The binder covers a compact patch on a flavodoxin family protein from Eubacteriaceae, where a short helical stretch sits between loops. The surface offers valine, leucine and phenylalanine side chains for packing, polar groups for hydrogen bonding, and a positively charged arginine.

The target sequence is: MTKSRNIVVIAASLRRGNSERLGDAFIEGARAAGHHVEKISLQTKKIRYCTGCEACAVTGLCVFSDDAPDIAEKIMNADAVVFALPVYFGSIPGQLKTLFDRMTPYFRKPYRFRKVVVLACADQDRRDMFTGVKQSVESWLYAFSKAKLTDTLFVGGVNHAGDIEGHPALKQAEALGKNLYSIQP

The starting design, a helical minibinder of 67 residues, is: NRDERLVELGRLIVRVATYIKENVPKEDKDRAIDEALKEFMKAKKKLEVKKGKAREKSRNFRRYVLQ

This is the structural model for those sequences.
């Protein structure tokens, strides 16, 4: 029988828009499958840049007590982590990259997550708009090698808020959330 | 500012850790580490107290008194 999982969905846009709507569709599917899902919007979070001071290598903790440690702990304790994001200049948003850098204290600590999902939107309808997104997430996973990027959903040709309404990707995201832990033949 | 001082404190604990690793005898390292972490956490806690509120409180008091 499918076990209920804890899933963290990171809404990595700086405003509500198409990528967060895509994340919401995923959440609907995952909750219909009986999973517990926590959505964390980076829009309202204060995440300072990593300064490279290396104190965390000594103490195990960053010198900054902003929002990053709490988000990182939630990621570390989730069974799956989902990034719902717009493409900025062919890559992940800077706020998400900043969060990745601030996870430096955690890569030697125990973590539960094994599945990572990317739900990404871009204004241009070109496949190469997402290569940098995939590479950025996979590079971050080098530090969390027990986890894999298991699923991606890339939606081009959406720009203004609401452009994704009626798009078949919404049903695809819902199905992905519902079936994330389904046994496949 | 406070963020800069926190970063400086972070760099200091790295230098202290390097010194302990390279210069303190093995049988004394645990004590040296404990003392260094204690002082680091004390200094970090002091820096996390907001200092800017004192200026704002002074403005509010002046406004109340002088209006």
């Amino acid at each position: 029988m499918t076990k209920s999982r804890n899933i963290v969905v990171i809404a990595a846009s700086l405003r509500r828009g198409n990528s967060e709507r895509l994340g919401d569709a995923f959440i609907e599917g995952a909750r219909a499958a009986g999973h517990h899902v926590e959505k964390i919007s980076l829009q309202t979070k204060k995440i300072r840049y990593c300064t490279g001071c290396e104190a965390c290598a000594v103490t195990g903790l960053c010198v900054f007590s902003d929002d990053a440690p709490d988000i990182a702990e939630k990621i570390m304790n989730a069974d799956a982590v989902v990034f719902a994001l717009p493409v900025y200049f062919g890559s992940i948003p800077g706020q998400l990259k900043t969060l990745f850098d601030r996870m430096t204290p955690y890569f030697r600590k125990p973590y539960r997550f094994r599945k990572v999902v990317v739900l990404a939107c871009a204004d241009q309808d070109r496949r190469d708009m997402f290569t940098g997104v995939k590479q950025s997430v996979e590079s971050w996973l080098y530090a969390f090698s027990k986890a894999k990027l298991t699923d991606t959903l890339f939606v081009g040709g959406v720009n203004h808020a609401g452009d994704i309404e009626g798009h078949p990707a919404l049903k695809q995201a819902e199905a992905l959330g519902k079936n994330l832990y389904s046994i496949q033949p | 500012n406070r963020d800069e001082r926190l970063v400086e404190l972070g760099r200091l604990i790295v230098r202290v850790a390097t010194y302990i690793k390279e210069n303190v005898p093995k049988e004394d390292k645990d004590r040296a580490i404990d003392e260094a972490l204690k002082e680091f956490m004390k200094a970090k806690k002091k820096l996390e107290v907001k200092k800017g509120k004192a200026r704002e409180k002074s403005r509010n008091f002046r406004r109340y008194v002088l209006q």

At the outset, the binder's first helix makes most of the contacts. Its Asp3 forms a salt bridge with target Arg48, its Leu6 and Val7 gather around target Phe64, and its Ile13, Val14 and Ala17 follow the target from Glu54 to Thr59. The second helix and the loop after it reach target Thr59, Val63 and Ser65.

Each design below adds substitutions to the baseline, meaning the best design so far. All structures and binding effects are computed, not measured in a laboratory.

## Design 1: D3H and R11E

With D3H and R11E, the predicted interaction is undermined. Histidine removes the negative charge that binder Asp3 offers target Arg48, while glutamate reverses the charge of binder Arg11, which grazes target Thr51 and Cys53. Losing the salt bridge is a plausible cause, but the variant has no reliable pose to confirm it.

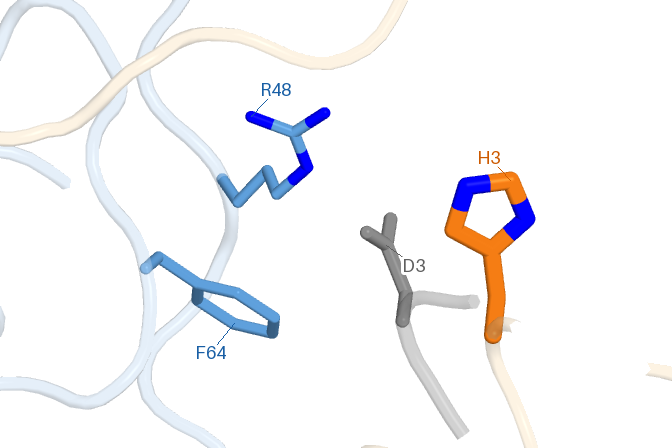
D3H overlaid on the baseline pose, with the old side chain in gray, the new one in orange, and target Arg48 and Phe64 in blue. Each close-up shows one of several predicted models, with close polar atoms joined by dashes; the description keeps to bonds found in a majority of the models.

## Design 2: R11K and I13L

The R11K/I13L variant underperforms the baseline in modelled binding. Both first-helix substitutions are conservative: position 11 stays positive, and position 13, which rests against target Ala55 and Thr59 in the baseline, stays hydrophobic. Side-chain shape may matter, though the new contacts are too uncertain to explain the loss.

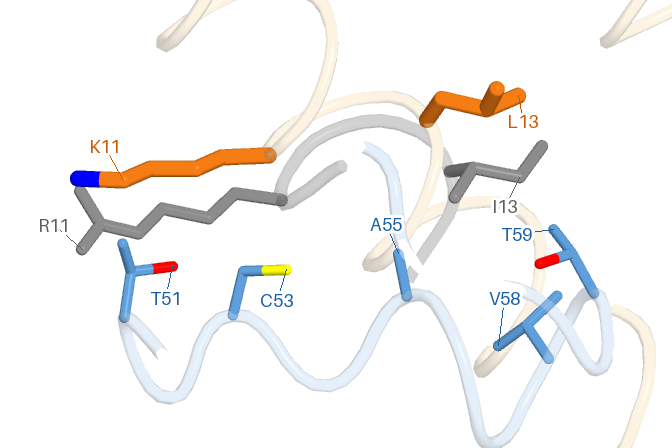
R11K and I13L on the baseline pose, near target Cys53, Ala55 and Thr59.

## Design 3: D3L and L6M

D3L with L6M: a worse predicted binder. Leucine at position 3 cannot pair with the charge of target Arg48, and methionine puts a more flexible chain where binder Leu6 meets target Val63 and Phe64. Either could be costly, and no dependable structure emerges.

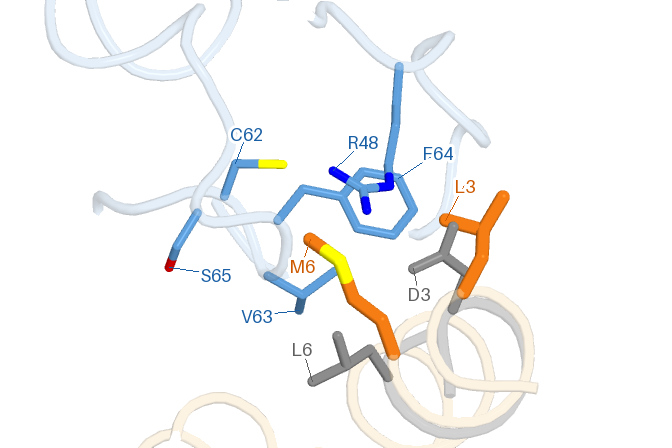
D3L and L6M on the baseline pose, beside target Arg48, Val63 and Phe64.

## Design 4: V7A, G10E, F40L and E48D

According to the prediction, the V7A/G10E/F40L/E48D variant binds worse than the baseline. Three binder side chains shrink: Val7 against target Thr51 and Phe64, Phe40 against target Thr59 and Val63, and Glu48, which hydrogen-bonds to target Ser65. G10E adds bulk and charge close to the target surface. Lost contact and crowding are both possible, but the variant's placement is unresolved.

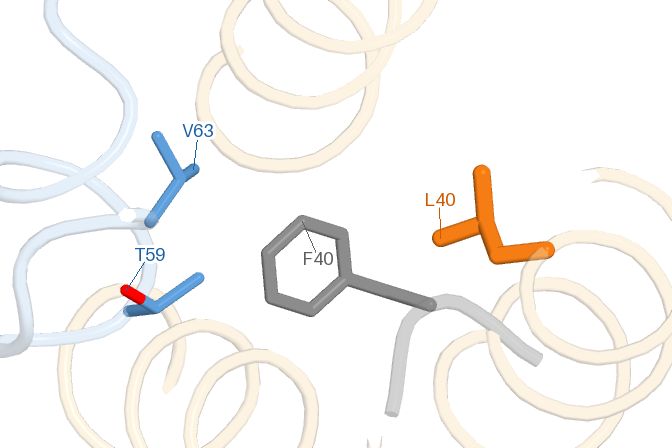
F40L on the baseline pose, with target Thr59 and Val63.

## Design 5: K44Y and E56K

Due to K44Y and E56K, the computed interaction is reinforced. In the second helix, binder Tyr44 keeps the lysine's packing against target Val63 and trades a hydrogen bond to target Ser65 for one to the Val63 backbone. In the third helix, where Glu56 had no stable contact, Lys56 leans on target Leu61, presumably through its long carbon chain, despite the like charge of target Lys109 nearby.

The binder also shifts. Its Ile13 and Leu37 leave target Thr59, its Val14 reaches target Val58, and its Glu48 engages target Ser65 more fully. Neither substitution can take sole credit, and both enter the baseline.

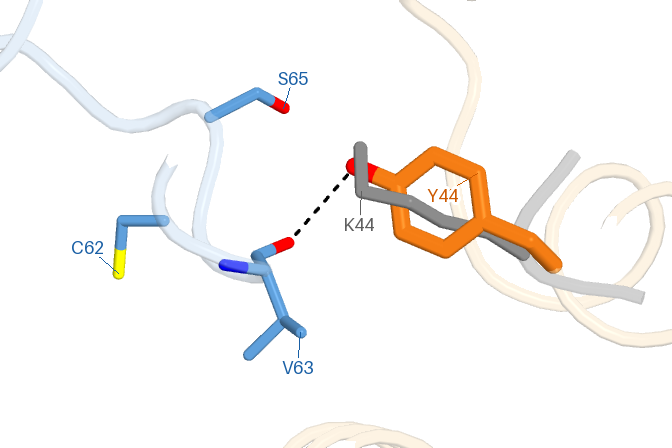
K44Y beside target Cys62, Val63 and Ser65.

## Design 6: D3A and K56R

The D3A/K56R variant's predicted binding falls far below the baseline's. Arginine preserves the positive charge near target Leu61, whereas alanine gives up both the charge and some of the bulk facing target Arg48. That makes D3A the likelier culprit, although there is no trustworthy pose to inspect.

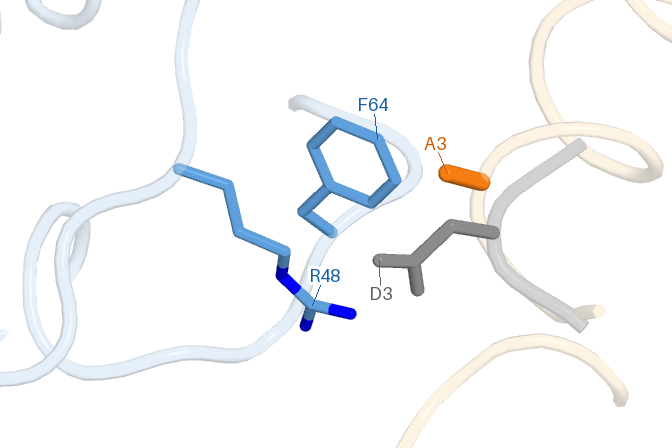
D3A on the baseline pose, facing target Arg48 and Phe64.

## Design 7: L6Y, R11P, V14M and E48T

L6Y, R11P, V14M and E48T: a much worse binder in the prediction. These replace the binder's Leu6 at target Val63 and Phe64, its Arg11 at target Cys53, its Val14 at target Glu54 and Val58, and its Glu48 at target Ser65. The new arrangement is uncertain, but proline lacks the backbone hydrogen-bond donor that helices rely on and may distort the first helix.

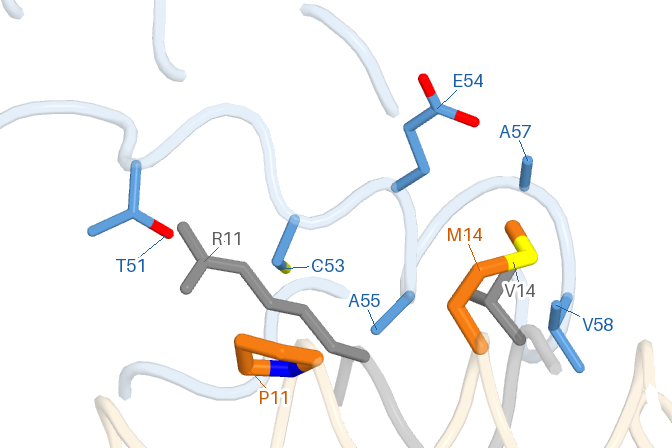
V14M and R11P near target Cys53, Glu54 and Val58.

## Design 8: K56S and Y64H

The K56S/Y64H variant is predicted to bind about as well as the baseline. Binder Ser56 only brushes target Thr59 and Leu61, giving up the lysine's packing. Binder His64 keeps the tyrosine's contact with target Val58 and swaps packing on target Ala57 for a hydrogen bond to its backbone. The changes may each be mild or may cancel, and neither is kept.

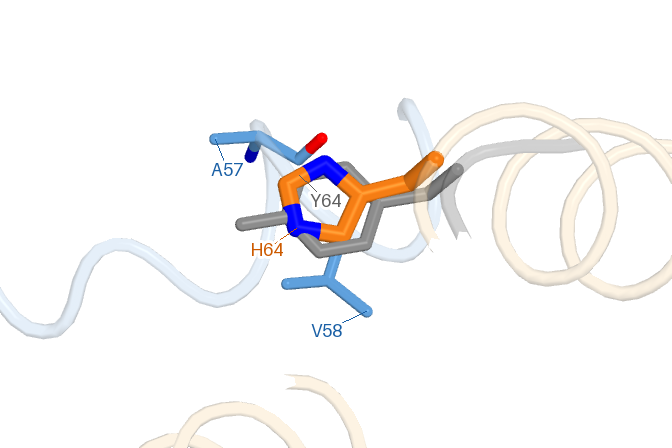
Y64H beside target Ala57 and Val58.

## Design 9: L6Y, G10S, R11I and K57H

With L6Y, G10S, R11I and K57H, the modelled interaction is severely undermined. The first helix gains bulk at positions 6 and 10, both near target Val63, and loses its arginine at target Cys53. In the third helix, a shorter ring replaces the lysine lying along target Thr59 and Leu61. Poorer fit is conceivable, but no clear pose reveals where.

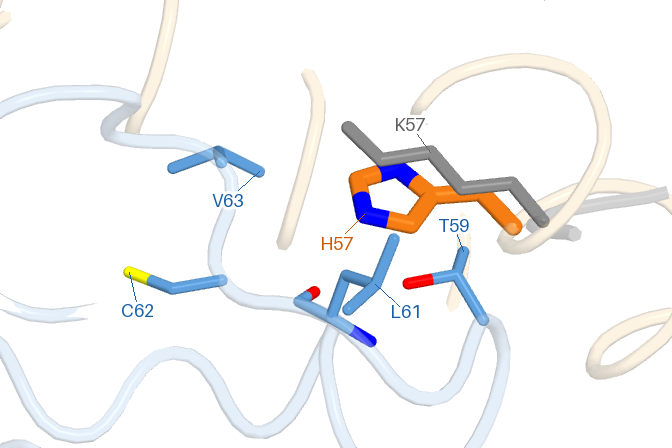
K57H on the baseline pose, near target Thr59 and Leu61.

## Design 10: D3W and K57Q

In computed binding, the D3W/K57Q variant greatly underperforms the baseline. Tryptophan puts a large neutral ring where binder Asp3 pairs with target Arg48, and glutamine offers less carbon chain than lysine to target Thr59 and Leu61. Both could hurt, though the variant cannot be placed with confidence.

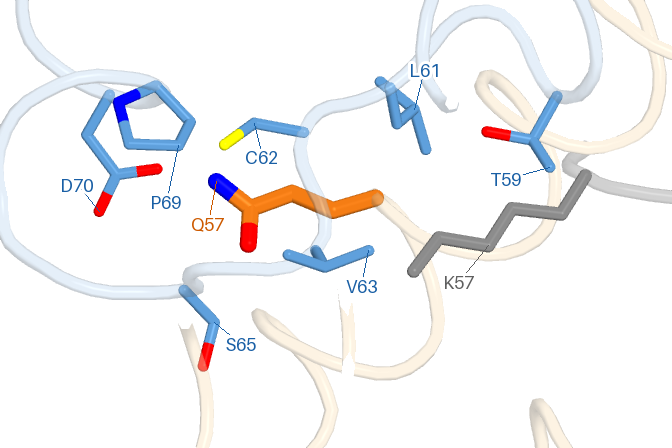
K57Q on the baseline pose, with target residues including Thr59, Leu61 and Asp70.

## Design 11: K53W and K56E

K53W with K56E: a far better predicted binder. Binder Glu56 keeps the contact with target Leu61 and turns a like-charge encounter with target Lys109 into a salt bridge. Binder Trp53 merely skims target Thr59, surrendering the lysine's packing on target Leu61 and salt bridge with target Glu73.

Elsewhere, binder Lys51 pairs with target Asp70 and binder Ile13 reaches target Val58, while the binder's Val14, Tyr44 and Glu48 each lose some contact. Better charge matching may contribute, but the two substitutions are not tested separately. Both are carried forward.

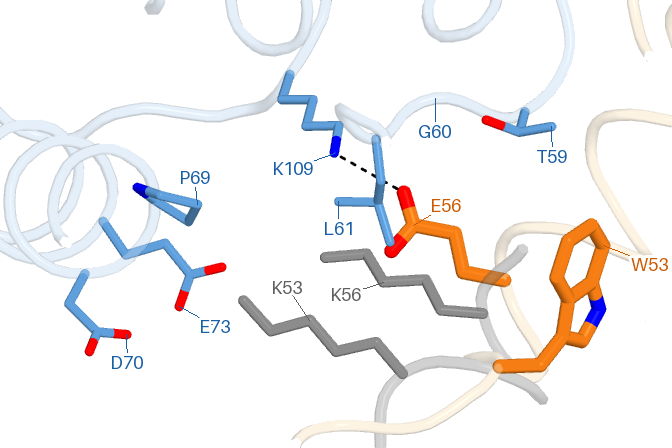
K53W and K56E among target Thr59, Leu61, Glu73 and Lys109.

## Design 12: D3Y and K51Y

According to the prediction, the D3Y/K51Y variant binds far worse than the baseline. Each neutral tyrosine displaces a salt-bridge partner: binder Asp3 for target Arg48, and binder Lys51 for target Asp70. Those losses could account for the drop, though the new contacts remain unknown.

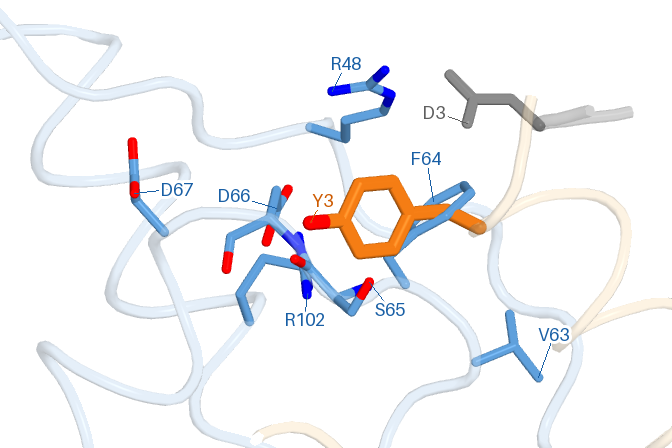
D3Y on the baseline pose, with target residues including Arg48 and Phe64.

## Design 13: W53K, E56K, K57M and V65I

Due to W53K, E56K, K57M and V65I, the predicted interaction is strengthened. Unlike the tryptophan, the restored binder Lys53 lies against target Leu61 and hydrogen-bonds to target Ser65 and the backbone of Cys62 and Phe64, a natural role for a long chain tipped with an amine. Binder Met57 retains the packing on target Thr59 and Leu61 without a charge. Binder Ile65, like the valine before it, makes no lasting contact.

Binder Lys56 still touches target Leu61, and binder Tyr64 gains packing on target Ala57. The salt bridges to target Lys109 and Asp70 disappear, as do hydrogen bonds to the backbone of target Val58 and Val63, so these seem dispensable here. All four substitutions join the baseline.

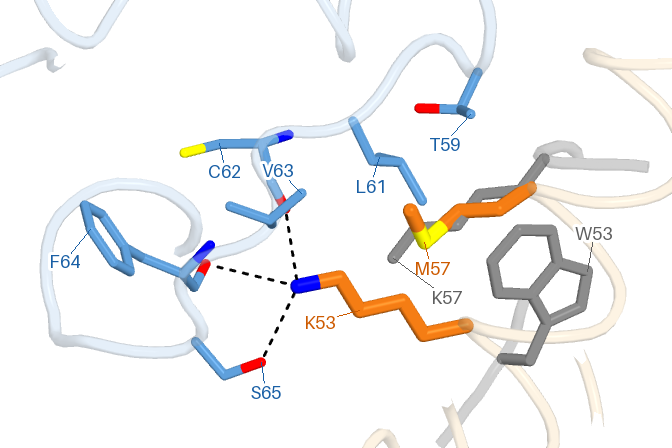
W53K and K57M beside target Thr59, Leu61, Cys62, Phe64 and Ser65.

## Design 14: D3R and N60Y

The D3R/N60Y variant's modelled binding trails the baseline's by a wide margin. Arginine at position 3 may repel target Arg48, which aspartate attracts. Bulky tyrosine also replaces binder Asn60, which nestles against target Thr59 and hydrogen-bonds to its backbone. No convincing pose shows how either is accommodated.

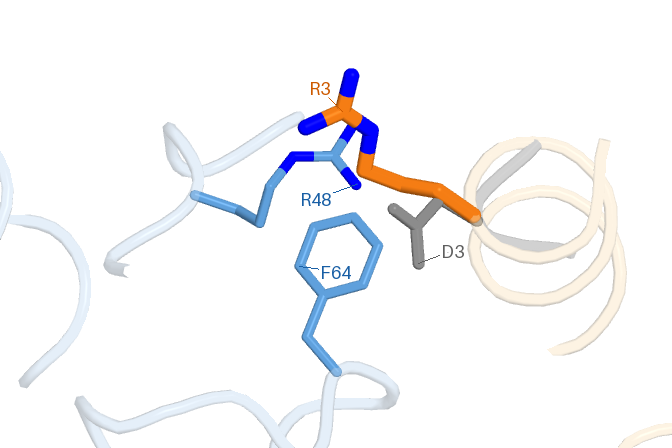
D3R on the baseline pose, next to target Arg48 and Phe64.

## Design 15: D3S and N60E

D3S with N60E: a worse binder, as computed. Binder Ser3 loses the salt bridge and hardly reaches target Arg48 and Phe64. Binder Glu60 still rests on target Thr59 but loses the backbone hydrogen bond, perhaps because a carboxylate cannot donate one as asparagine's amide can. Either loss could explain the decline.

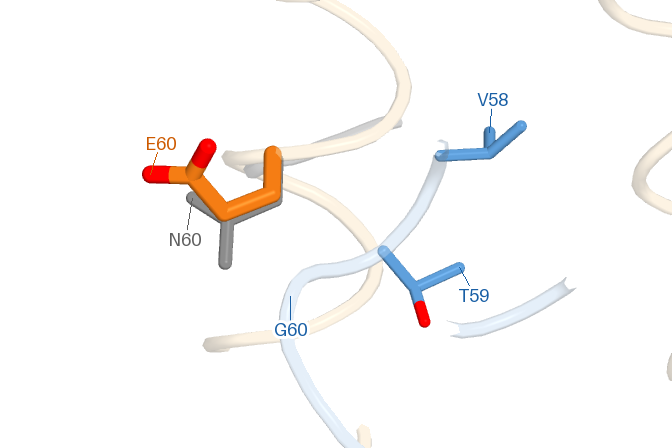
N60E near target Val58, Thr59 and Gly60.

## Design 16: D3N, A17R, Y44S and F61Y

The D3N/A17R/Y44S/F61Y variant is expected to bind far worse than the baseline. The binder slips into a different pose: its Asn3 and Leu6 now meet target Leu61, abandoning the site around target Arg48 and Phe64. Binder Arg17 loses alanine's contact with target Val58, although binder Tyr61 keeps phenylalanine's. Position 44, already marginal, has no stable contact as serine. The acid at position 3 or the small residue at 17 may help hold the first helix in place.

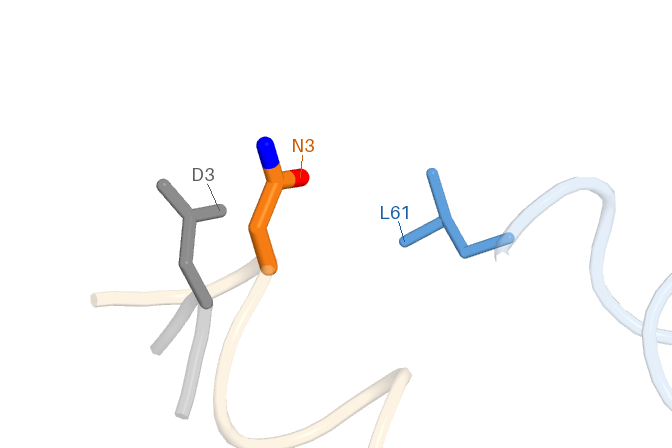
D3N beside target Leu61, with the old binder laid onto the new pose.

## Design 17: D3K and I13L

With D3K and I13L, the computed interaction is sharply weakened. Lysine brings a positive charge toward target Arg48, and leucine changes the branching where binder Ile13 meets target Val58 and Thr59. Charge reversal is the more obvious suspect, but the pose is uncertain, and I13L also appears in the weaker design 2.

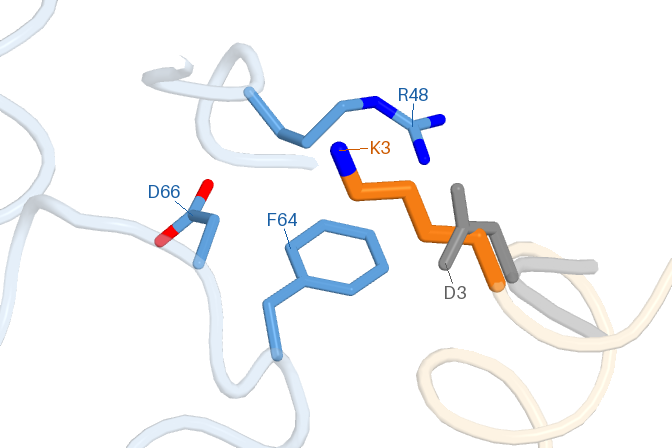
D3K on the baseline pose, near target Arg48, Phe64 and Asp66.

## Design 18: L6V and R11K

The L6V/R11K variant underperforms the baseline in predicted binding. Binder Val6, though smaller than leucine, still contacts target Val63 and Phe64. Binder Lys11 only grazes target Cys53, against which arginine packs. Looser packing along the first helix may be responsible, and neither substitution is kept.

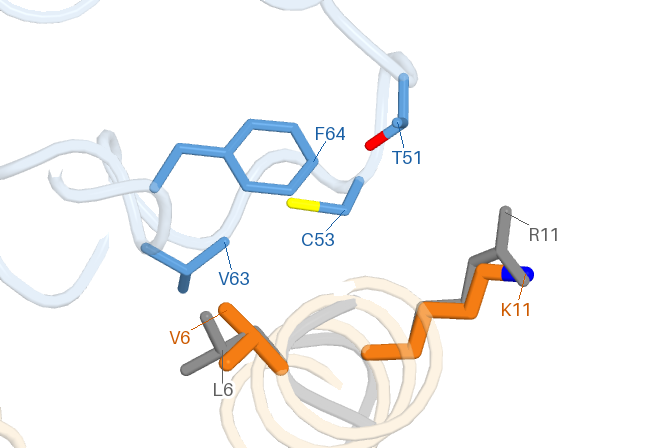
L6V and R11K with target Thr51, Cys53, Val63 and Phe64.

## What the predictions favor

Design 13 is the best overall and is predicted to bind far better than the start, from which it differs by K44Y, E56K, K57M and V65I.

Its sequence is: NRDERLVELGRLIVRVATYIKENVPKEDKDRAIDEALKEFMKAYKKLEVKKGKARKMSRNFRRYILQ

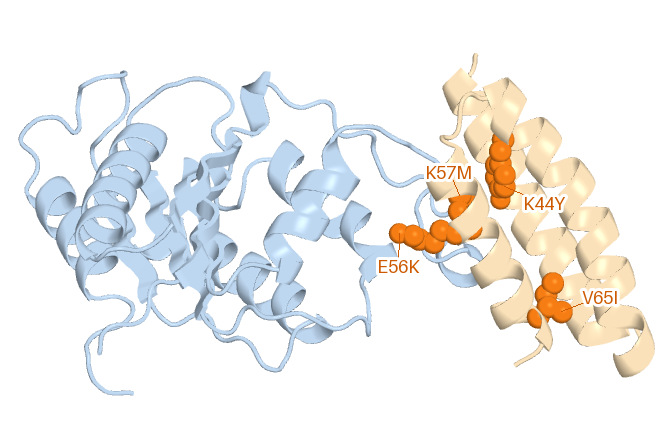
The final complex, with the target in pale blue, the binder in pale orange, and side chains that differ from the start as orange spheres.

This confidently modelled interface rests on the binder's first and third helices. On the first, the predictions favor aspartate at position 3, opposite target Arg48. Every design replacing it does worse, although each also carries other substitutions. Hydrophobic side chains continue the contact, with binder Leu6 and Val7 around target Phe64, binder Ile13 and Ala17 at target Val58, and binder Val14 at target Glu54 and Ala55. Binder Arg11 supplies a long side chain against target Cys53.

On the third helix, the favored design has hydrogen-bond donors for the target's backbone: binder Lys53 for target Cys62 and Phe64, and binder Asn60 for target Thr59. The binder's Lys56 and Met57 lay long chains against target Leu61, and its aromatic Phe61 and Tyr64 cover target Val58. Position 56 shows no fixed charge preference, since lysine and glutamate both feature in improvements.

The predictions argue against a neutral or positive residue at position 3, and more tentatively against replacing binder Leu6, Arg11, Ile13 or Asn60. Along the first helix, even a conservative pair of substitutions can weaken predicted binding.